Substitutions in a helical minibinder against a Streptomycetaceae regulatory protein

The chemical problem at this site was how to fit helices against a surface that mixes nonpolar side chains, a few polar ones and exposed backbone, spread over strands and neighboring loops. Covering such a surface can bury hydrophobic area, but it can also take water away from polar groups. The target was a regulatory protein from Streptomycetaceae, or possibly one domain of it, and the binder was a 76-residue minibinder that faced it with two helices.

Target sequence: MAKPFARVDVSESLFMIATLPVPKVKNQETGEVATDRATGAAMYIVNLLETSGGQAQVLKITVAEPGLPEGLAPGMTVRPVKLIASPWANVFGDQVNSGLSYRAEGLELVK

Starting binder sequence: SEEREQLEIIADALELIRRMFENDKANQAQYREDFAIVLNIFRYRLDESSSLSREEREEMQREFQRFAKIFARLLQ

This is the structural model for those sequences.
């Protein structure tokens, strides 16, 4: 299996917008913006504060432009739609850096 | 009020991140960054709030100042 991923259960979490969406940079040196291969839509990074059962973290989530509601502001409660976590790892000298990258189909405002 | 409840949720998250900073030395840079981000949410929501009583606003302002001092210590 070359590209593992997990579907994230969000049913017991509360999410708030932490930072406003910014374009995802594909190449830092050129400033090239990442796009969805299937649709060509610009991809954005948005940070969410997730809280759940005595835990809190900031998640950096990639979302294509059509999945972003208008009028987002910090602190607004949202729910990520079809949240996917993908592991990554890089070797840098004699060290391994690893983590999770997150992607969602969209964000829904929660009232 | 709903605005007060939201500020309290954010404050609880700041306390949790502070504790993780203290208890997980290997990841302190990440926790410091997360703390800064969440502190900014607190400030933004407090500044934008419209339904807090005078007493609630004064209390939340004191809470913000307390967390700002904590953040200054995390930078050391």
């Amino acid at each position: 299996m070359a590209k593992p991923f997990a579907r994230v259960d969000v049913s017991e979490s509360l999410f708030m917008i932490a930072t406003l969406p910014v374009p995802k940079v594909k190449n830092q040196e050129t400033g090239e913006v990442a796009t969805d291969r299937a649709t060509g839509a610009a991809m954005y990074i948005v940070n969410l504060l997730e809280t759940s059962g005595g835990q809190a973290q900031v998640l950096k989530i990639t979302v294509a432009e059509p999945g972003l509601p208008e009028g987002l502001a910090p602190g607004m409660t949202v729910r990520p739609v079809k949240l996917i976590a993908s592991p990554w790892a890089n070797v840098f000298g004699d060290q391994v850096n690893s983590g999770l990258s997150y992607r969602a189909e969209g964000l829904e405002l929660v009232k | 009020s709903e605005e007060r409840e939201q500020l309290e949720i954010i404050a609880d998250a700041l306390e949790l991140i502070r504790r993780m900073f203290e208890n997980d030395k290997a990841n302190q840079a990440q926790y410091r960054e997360d703390f800064a981000i969440v502190l900014n949410i607190f400030r933004y929501r407090l500044d934008e709030s419209s339904s807090l009583s005078r007493e609630e606003r004064e209390e939340m302002q004191r809470e913000f100042q307390r967390f700002a001092k904590i953040f200054a210590r995390l930078l050391q």

Every complex described here was modeled, and every binding outcome was predicted from those models rather than measured. Each mutant carried one substitution and was compared with the parent, meaning the best design up to that point.

1. I9F, in helix 1, was superior by the score to the starting design. The isoleucine had touched only target M16, whereas the phenylalanine also reached target L14 and T51. Elsewhere, binder I17 gained contact with target A56, binder M20 met target Q55, and binder D34 formed a hydrogen bond to the backbone of target V58. The broad ring probably covered more of the strand surface, though the other new contacts may have contributed. This mutant became the parent.

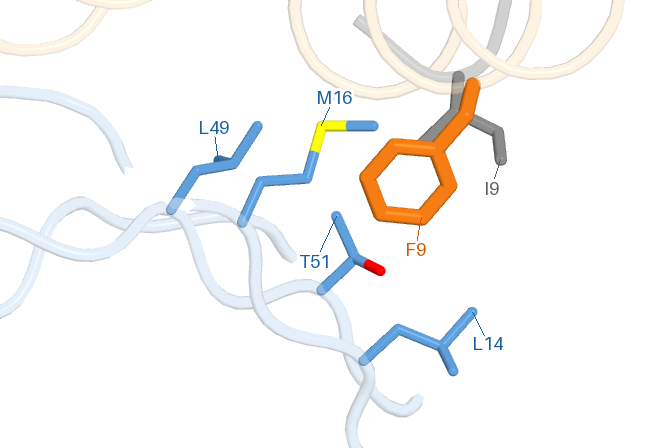
I9F beside target L14, M16, L49 and T51, with the old side chain in gray, the new one in orange and target residues in blue. These views use one predicted model apiece and draw its polar contacts as dashes; the text follows the consensus of the predictions, so the two can differ.

2. Y44W, in helix 2, gave a far lower predicted affinity. Both rings lay against P74 in a target loop, so the larger indole found no new partner. Target L49 lost its contact with binder I41 and gained one with binder F9. The extra bulk may have disturbed the seating of helix 2, although these small changes did not fully explain so large a loss. Y44 was retained.

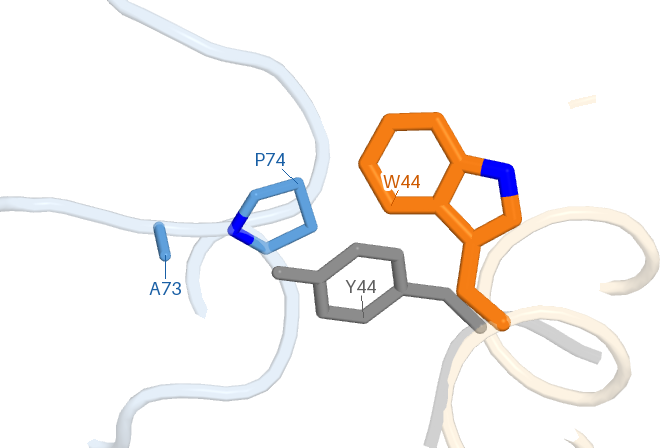
Y44W shown with target A73 and P74.

3. With I17L, in helix 1, predicted affinity was higher. Isoleucine and leucine both touched target A56, so the contacts did not account for the gain. Leucine branches farther from the backbone and is generally more favorable in a helix, and either property may have helped. The parent became I9F/I17L.

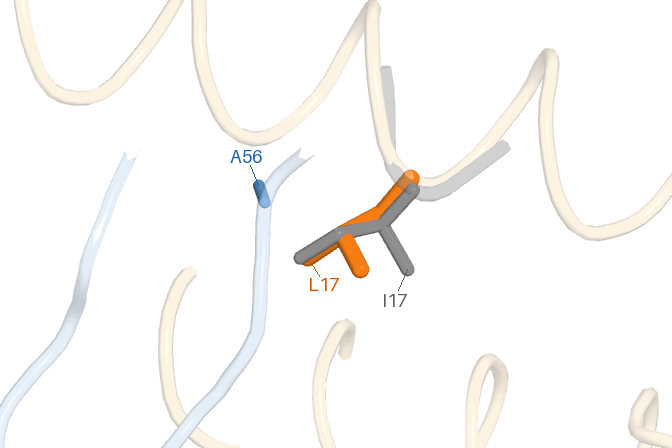
I17L shown with target A56.

4. L16E, in helix 1, was far inferior by the score. The leucine had lain across target G54, Q55 and A56, where a loop runs into a strand, but the glutamate kept only G54. The likely cost was the loss of nonpolar cover over this stretch, with a charge put in its place that found no hydrogen-bond partner. The binder kept L16.

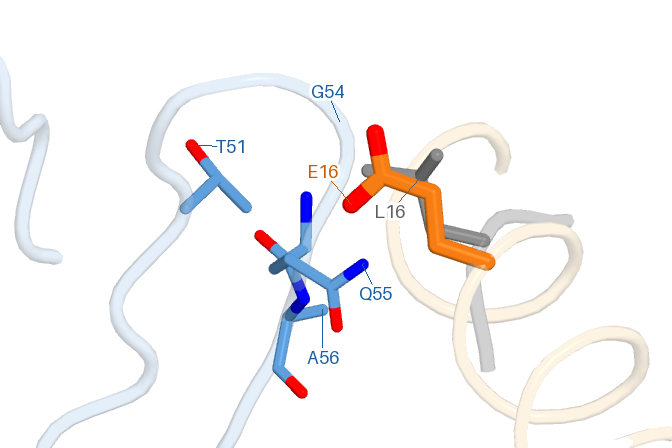
L16E shown with target T51, G54, Q55 and A56.

5. R45N, in helix 2, left predicted affinity about the same. The arginine had formed a hydrogen bond to the backbone of target P74 and touched target G75. Asparagine preserved the bond, and G75 was met by binder Q6 instead. Neither the length nor the charge of arginine appeared necessary here, but the substitution offered no advantage and was not kept.

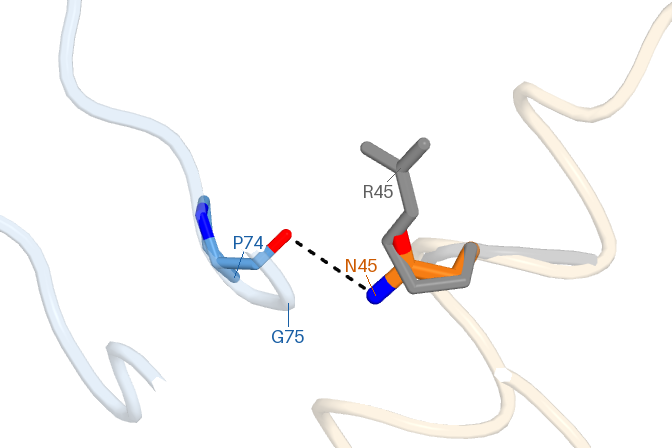
R45N shown with target P74 and G75.

6. Predicted affinity was far lower for I41D, in helix 2. The isoleucine had bridged target A18, L49 and P74, all nonpolar, while the shorter aspartate reached only A18. New contacts from binder Q6 to target M16 and G75 did not compensate. A carboxylate is costly to strip of water, and it probably suited this hydrophobic spot poorly. The parent was unchanged.

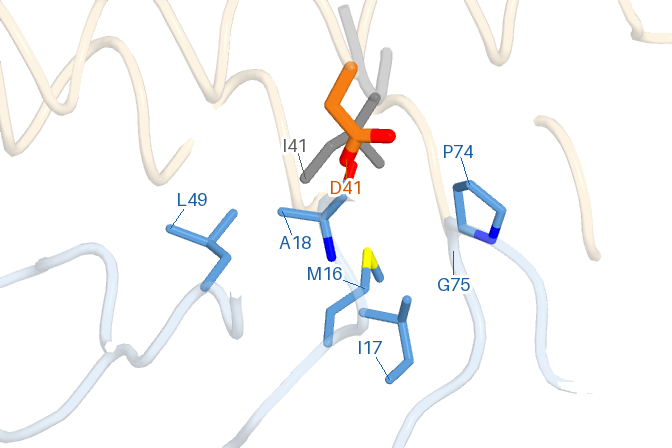
I41D shown with target M16, I17, A18, L49, P74 and G75.

7. I41L, at the same position, was superior by the score. Leucine kept target A18 and P74 and exchanged target L49 for M16. Binder Q6 also gained contact with target M16, but it had done so in I41D too, so that contact alone did not ensure a gain. Since the two isomers are alike in size and hydrophobicity, a better-fitting shape or greater helix preference was the plausible cause. The parent became I9F/I17L/I41L.

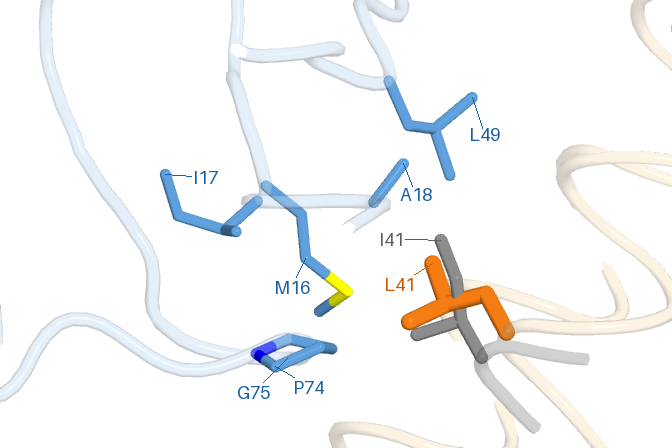
I41L shown with target M16, I17, A18, L49, P74 and G75.

8. F9Y was level with the parent by the score. In this parent, the phenylalanine touched target L14, M16, L49 and T51. Tyrosine kept all but L49 and added a hydrogen bond to T51. That bond may have only repaid the lost contact and the cost of taking a hydroxyl out of water. F9 stayed.

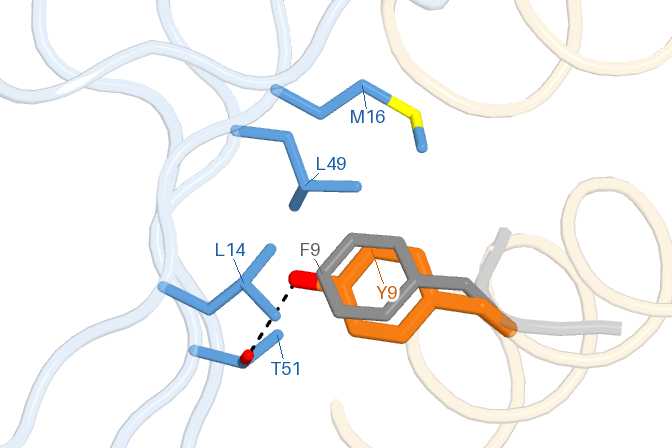
F9Y shown with target L14, M16, L49 and T51.

9. A13D, in helix 1, made little difference to predicted affinity. The alanine had touched only target L49. Aspartate kept that contact, reached target T51 and A56, and formed a hydrogen bond to T51, while binder F9 lost its contact with L49. Unlike the carboxylates at binder positions 16 and 41, this one had a polar partner, which may explain why it was tolerated. It was not carried forward.

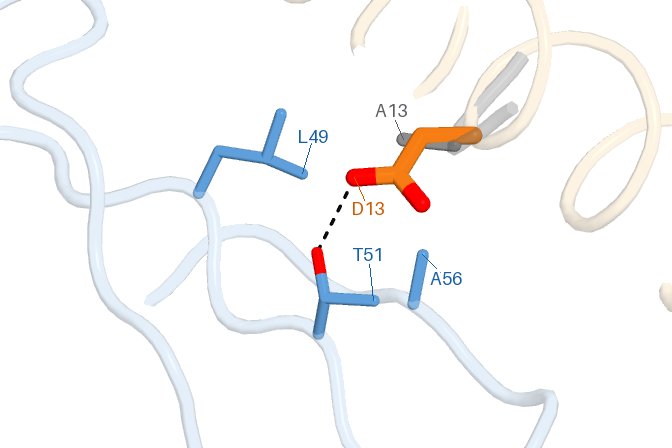
A13D shown with target L49, T51 and A56.

10. I37L, in helix 2, was neither superior nor inferior by the score. Leucine preserved the contact with target V58 and extended to target T19 and N47. These added neighbors were polar and perhaps offered little to a hydrocarbon side chain. The exchange that had helped at binder positions 17 and 41 was therefore no general rule, and I37 remained.

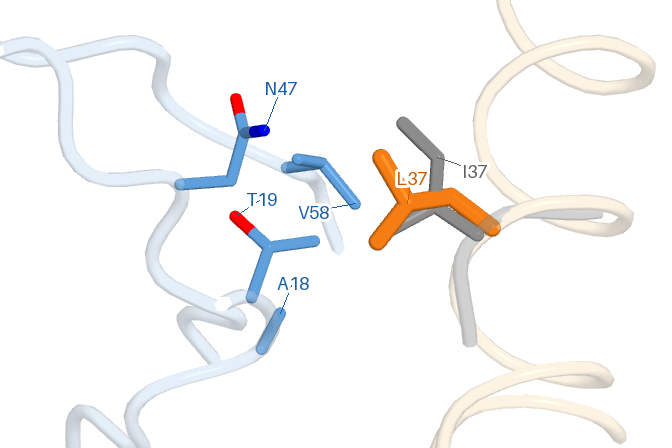
I37L shown with target A18, T19, N47 and V58.

11. For R45L, predicted affinity was essentially unchanged. In this parent, the arginine touched target G75 without a hydrogen bond, and leucine made the same contact. Glycine has no side chain to interlock with, which may be why a charged residue and a nonpolar one served equally well. The parent kept R45.

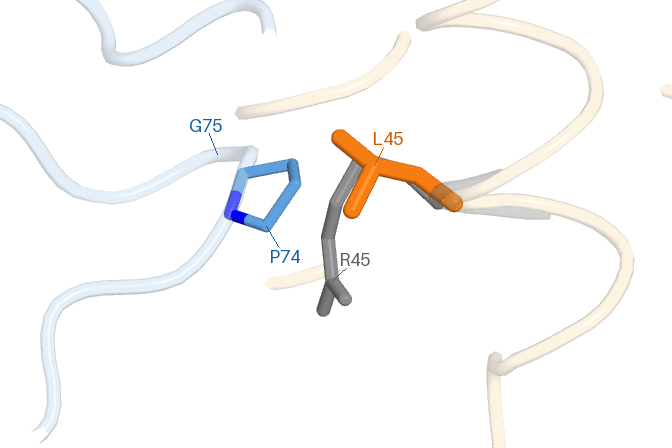
R45L shown with target P74 and G75.

12. E3A, near the start of helix 1, matched the parent by the score. Neither glutamate nor alanine made a lasting contact with the target, consistent with a position outside the interface whose charge mattered little. The substitution was dropped.

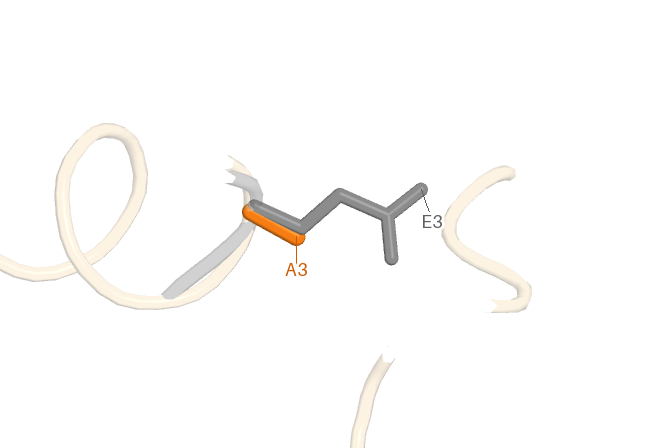
E3A, with no target residue close enough to be drawn.

13. Predicted affinity held roughly steady with F9H. Like tyrosine, histidine touched target L14, M16 and T51 and gave up L49, though it formed no hydrogen bond. All three aromatic residues thus performed similarly, and all reached L14 and T51, which the original isoleucine had not. This suggested that a flat ring with that reach mattered more than its polarity. F9 was retained.

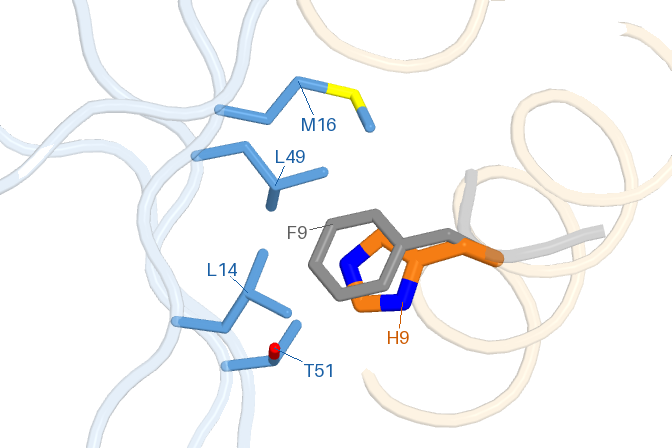
F9H shown with target L14, M16, L49 and T51.

14. By the score, L41Y was far inferior to the parent. Tyrosine kept target A18 and P74, lost M16, and formed hydrogen bonds to the backbone of target I17 and G75. Binder Q6 gained contact with target G75, and binder L16 with target T51. However, helix 2 lost the hydrogen bond from D34 to target V58, along with the contacts from Y44 to target P74 and from R45 to target G75. The long ring seemed to have displaced the helix, at a cost its own hydrogen bonds could not recover. L41 stayed.

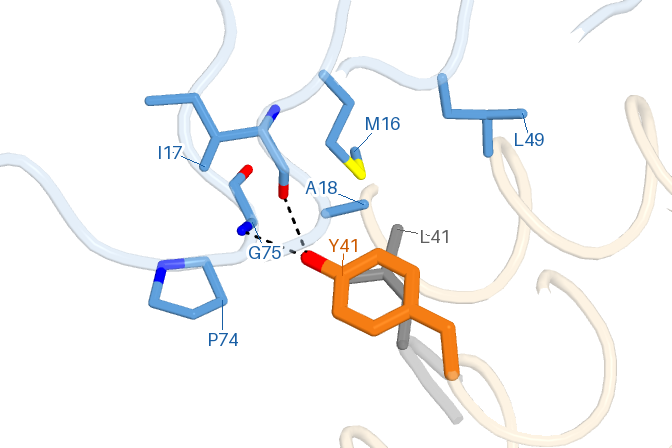
L41Y shown with target M16, I17, A18, L49, P74 and G75.

15. R45Q produced no clear shift in predicted affinity. Glutamine touched target G75 just as arginine had. Together with the asparagine and leucine mutants, this indicated that position 45 was permissive about both length and polarity. The parent was unchanged.

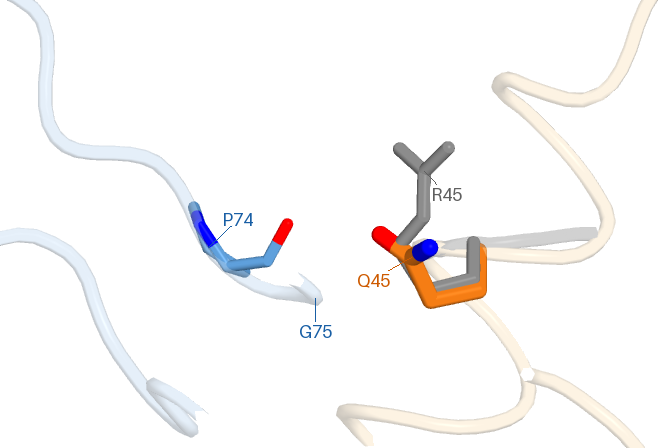
R45Q shown with target P74 and G75.

16. D34Y, in helix 2, was comparable to the parent by the score. The aspartate had touched target V58 and formed a hydrogen bond to its backbone. Tyrosine lost the bond but lay against both Q57 and V58 of the target. Wider surface contact may have offset the missing polar interaction, which was evidently replaceable. D34 was kept.

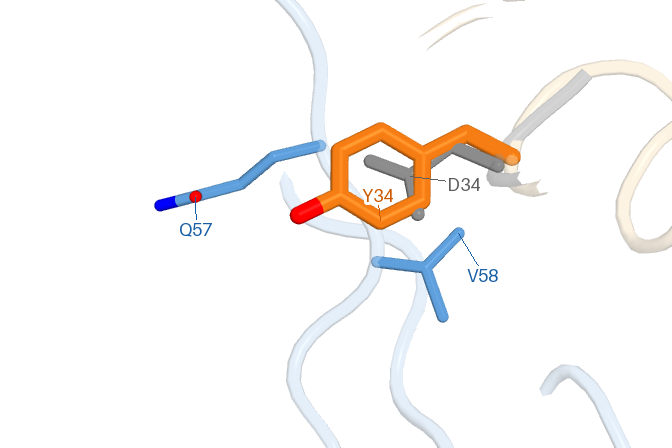
D34Y shown with target Q57 and V58.

17. With M20Q, in helix 1, predicted affinity stayed near that of the parent. The methionine had rested against target Q55 and A56. Glutamine kept the Q55 contact and met A56 through a hydrogen bond to its backbone instead. This looked like an even trade of nonpolar contact for a polar one, and M20 was retained.

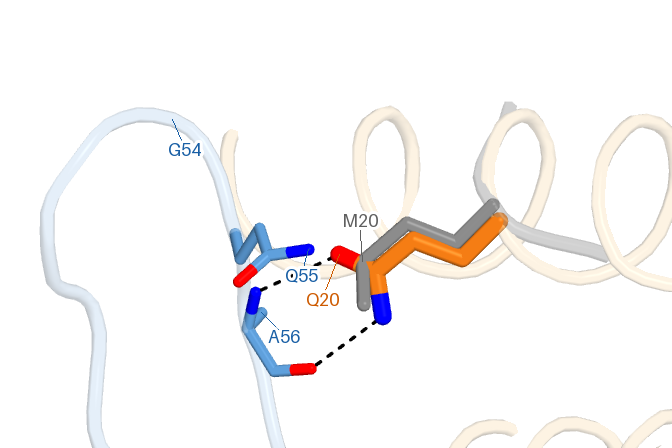
M20Q shown with target G54, Q55 and A56.

The best design overall was I9F/I17L/I41L. Its predicted affinity was far higher than that of the starting design, and its interface was modeled with confidence.

Final binder sequence: SEEREQLEFIADALELLRRMFENDKANQAQYREDFAIVLNLFRYRLDESSSLSREEREEMQREFQRFAKIFARLLQ

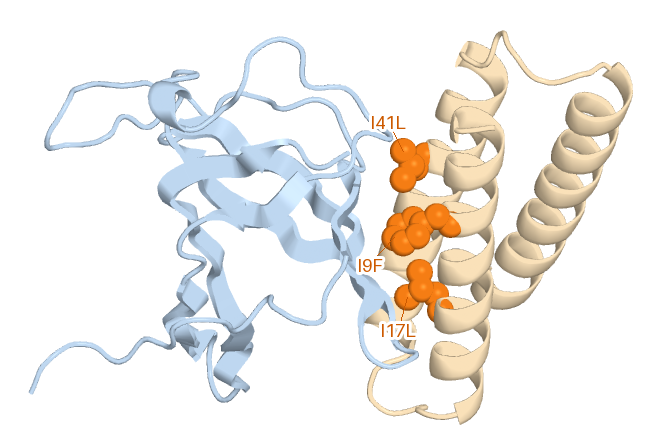
The whole final complex, with the target in pale blue, the binder in pale orange and the side chains that differ from the start as orange spheres.

Taken together, the predictions favored well-fitted, mostly nonpolar side chains over the target's strands and adjoining loops. On binder helix 1, they favored an aromatic ring at position 9 spanning target L14, M16 and T51, leucine at 16 across target G54, Q55 and A56, and leucine at 17 against target A56. On helix 2, they favored leucine at 41 among target M16, A18 and P74, and tyrosine over tryptophan at 44 against target P74. Binder Q6, I10 and V38 also contacted the target but were never varied, so their preferences remained unknown.

Binder positions 3, 13, 20, 34, 37 and 45 accepted the alternatives tried without a predicted benefit, and no mutant improved by forming a new hydrogen bond through its substituted side chain. The changes to avoid, according to the predictions, were a carboxylate in place of the nonpolar side chain at 16 or 41, and a bulkier aromatic residue at 41 or 44, where helix 2 met the target's P74 loop.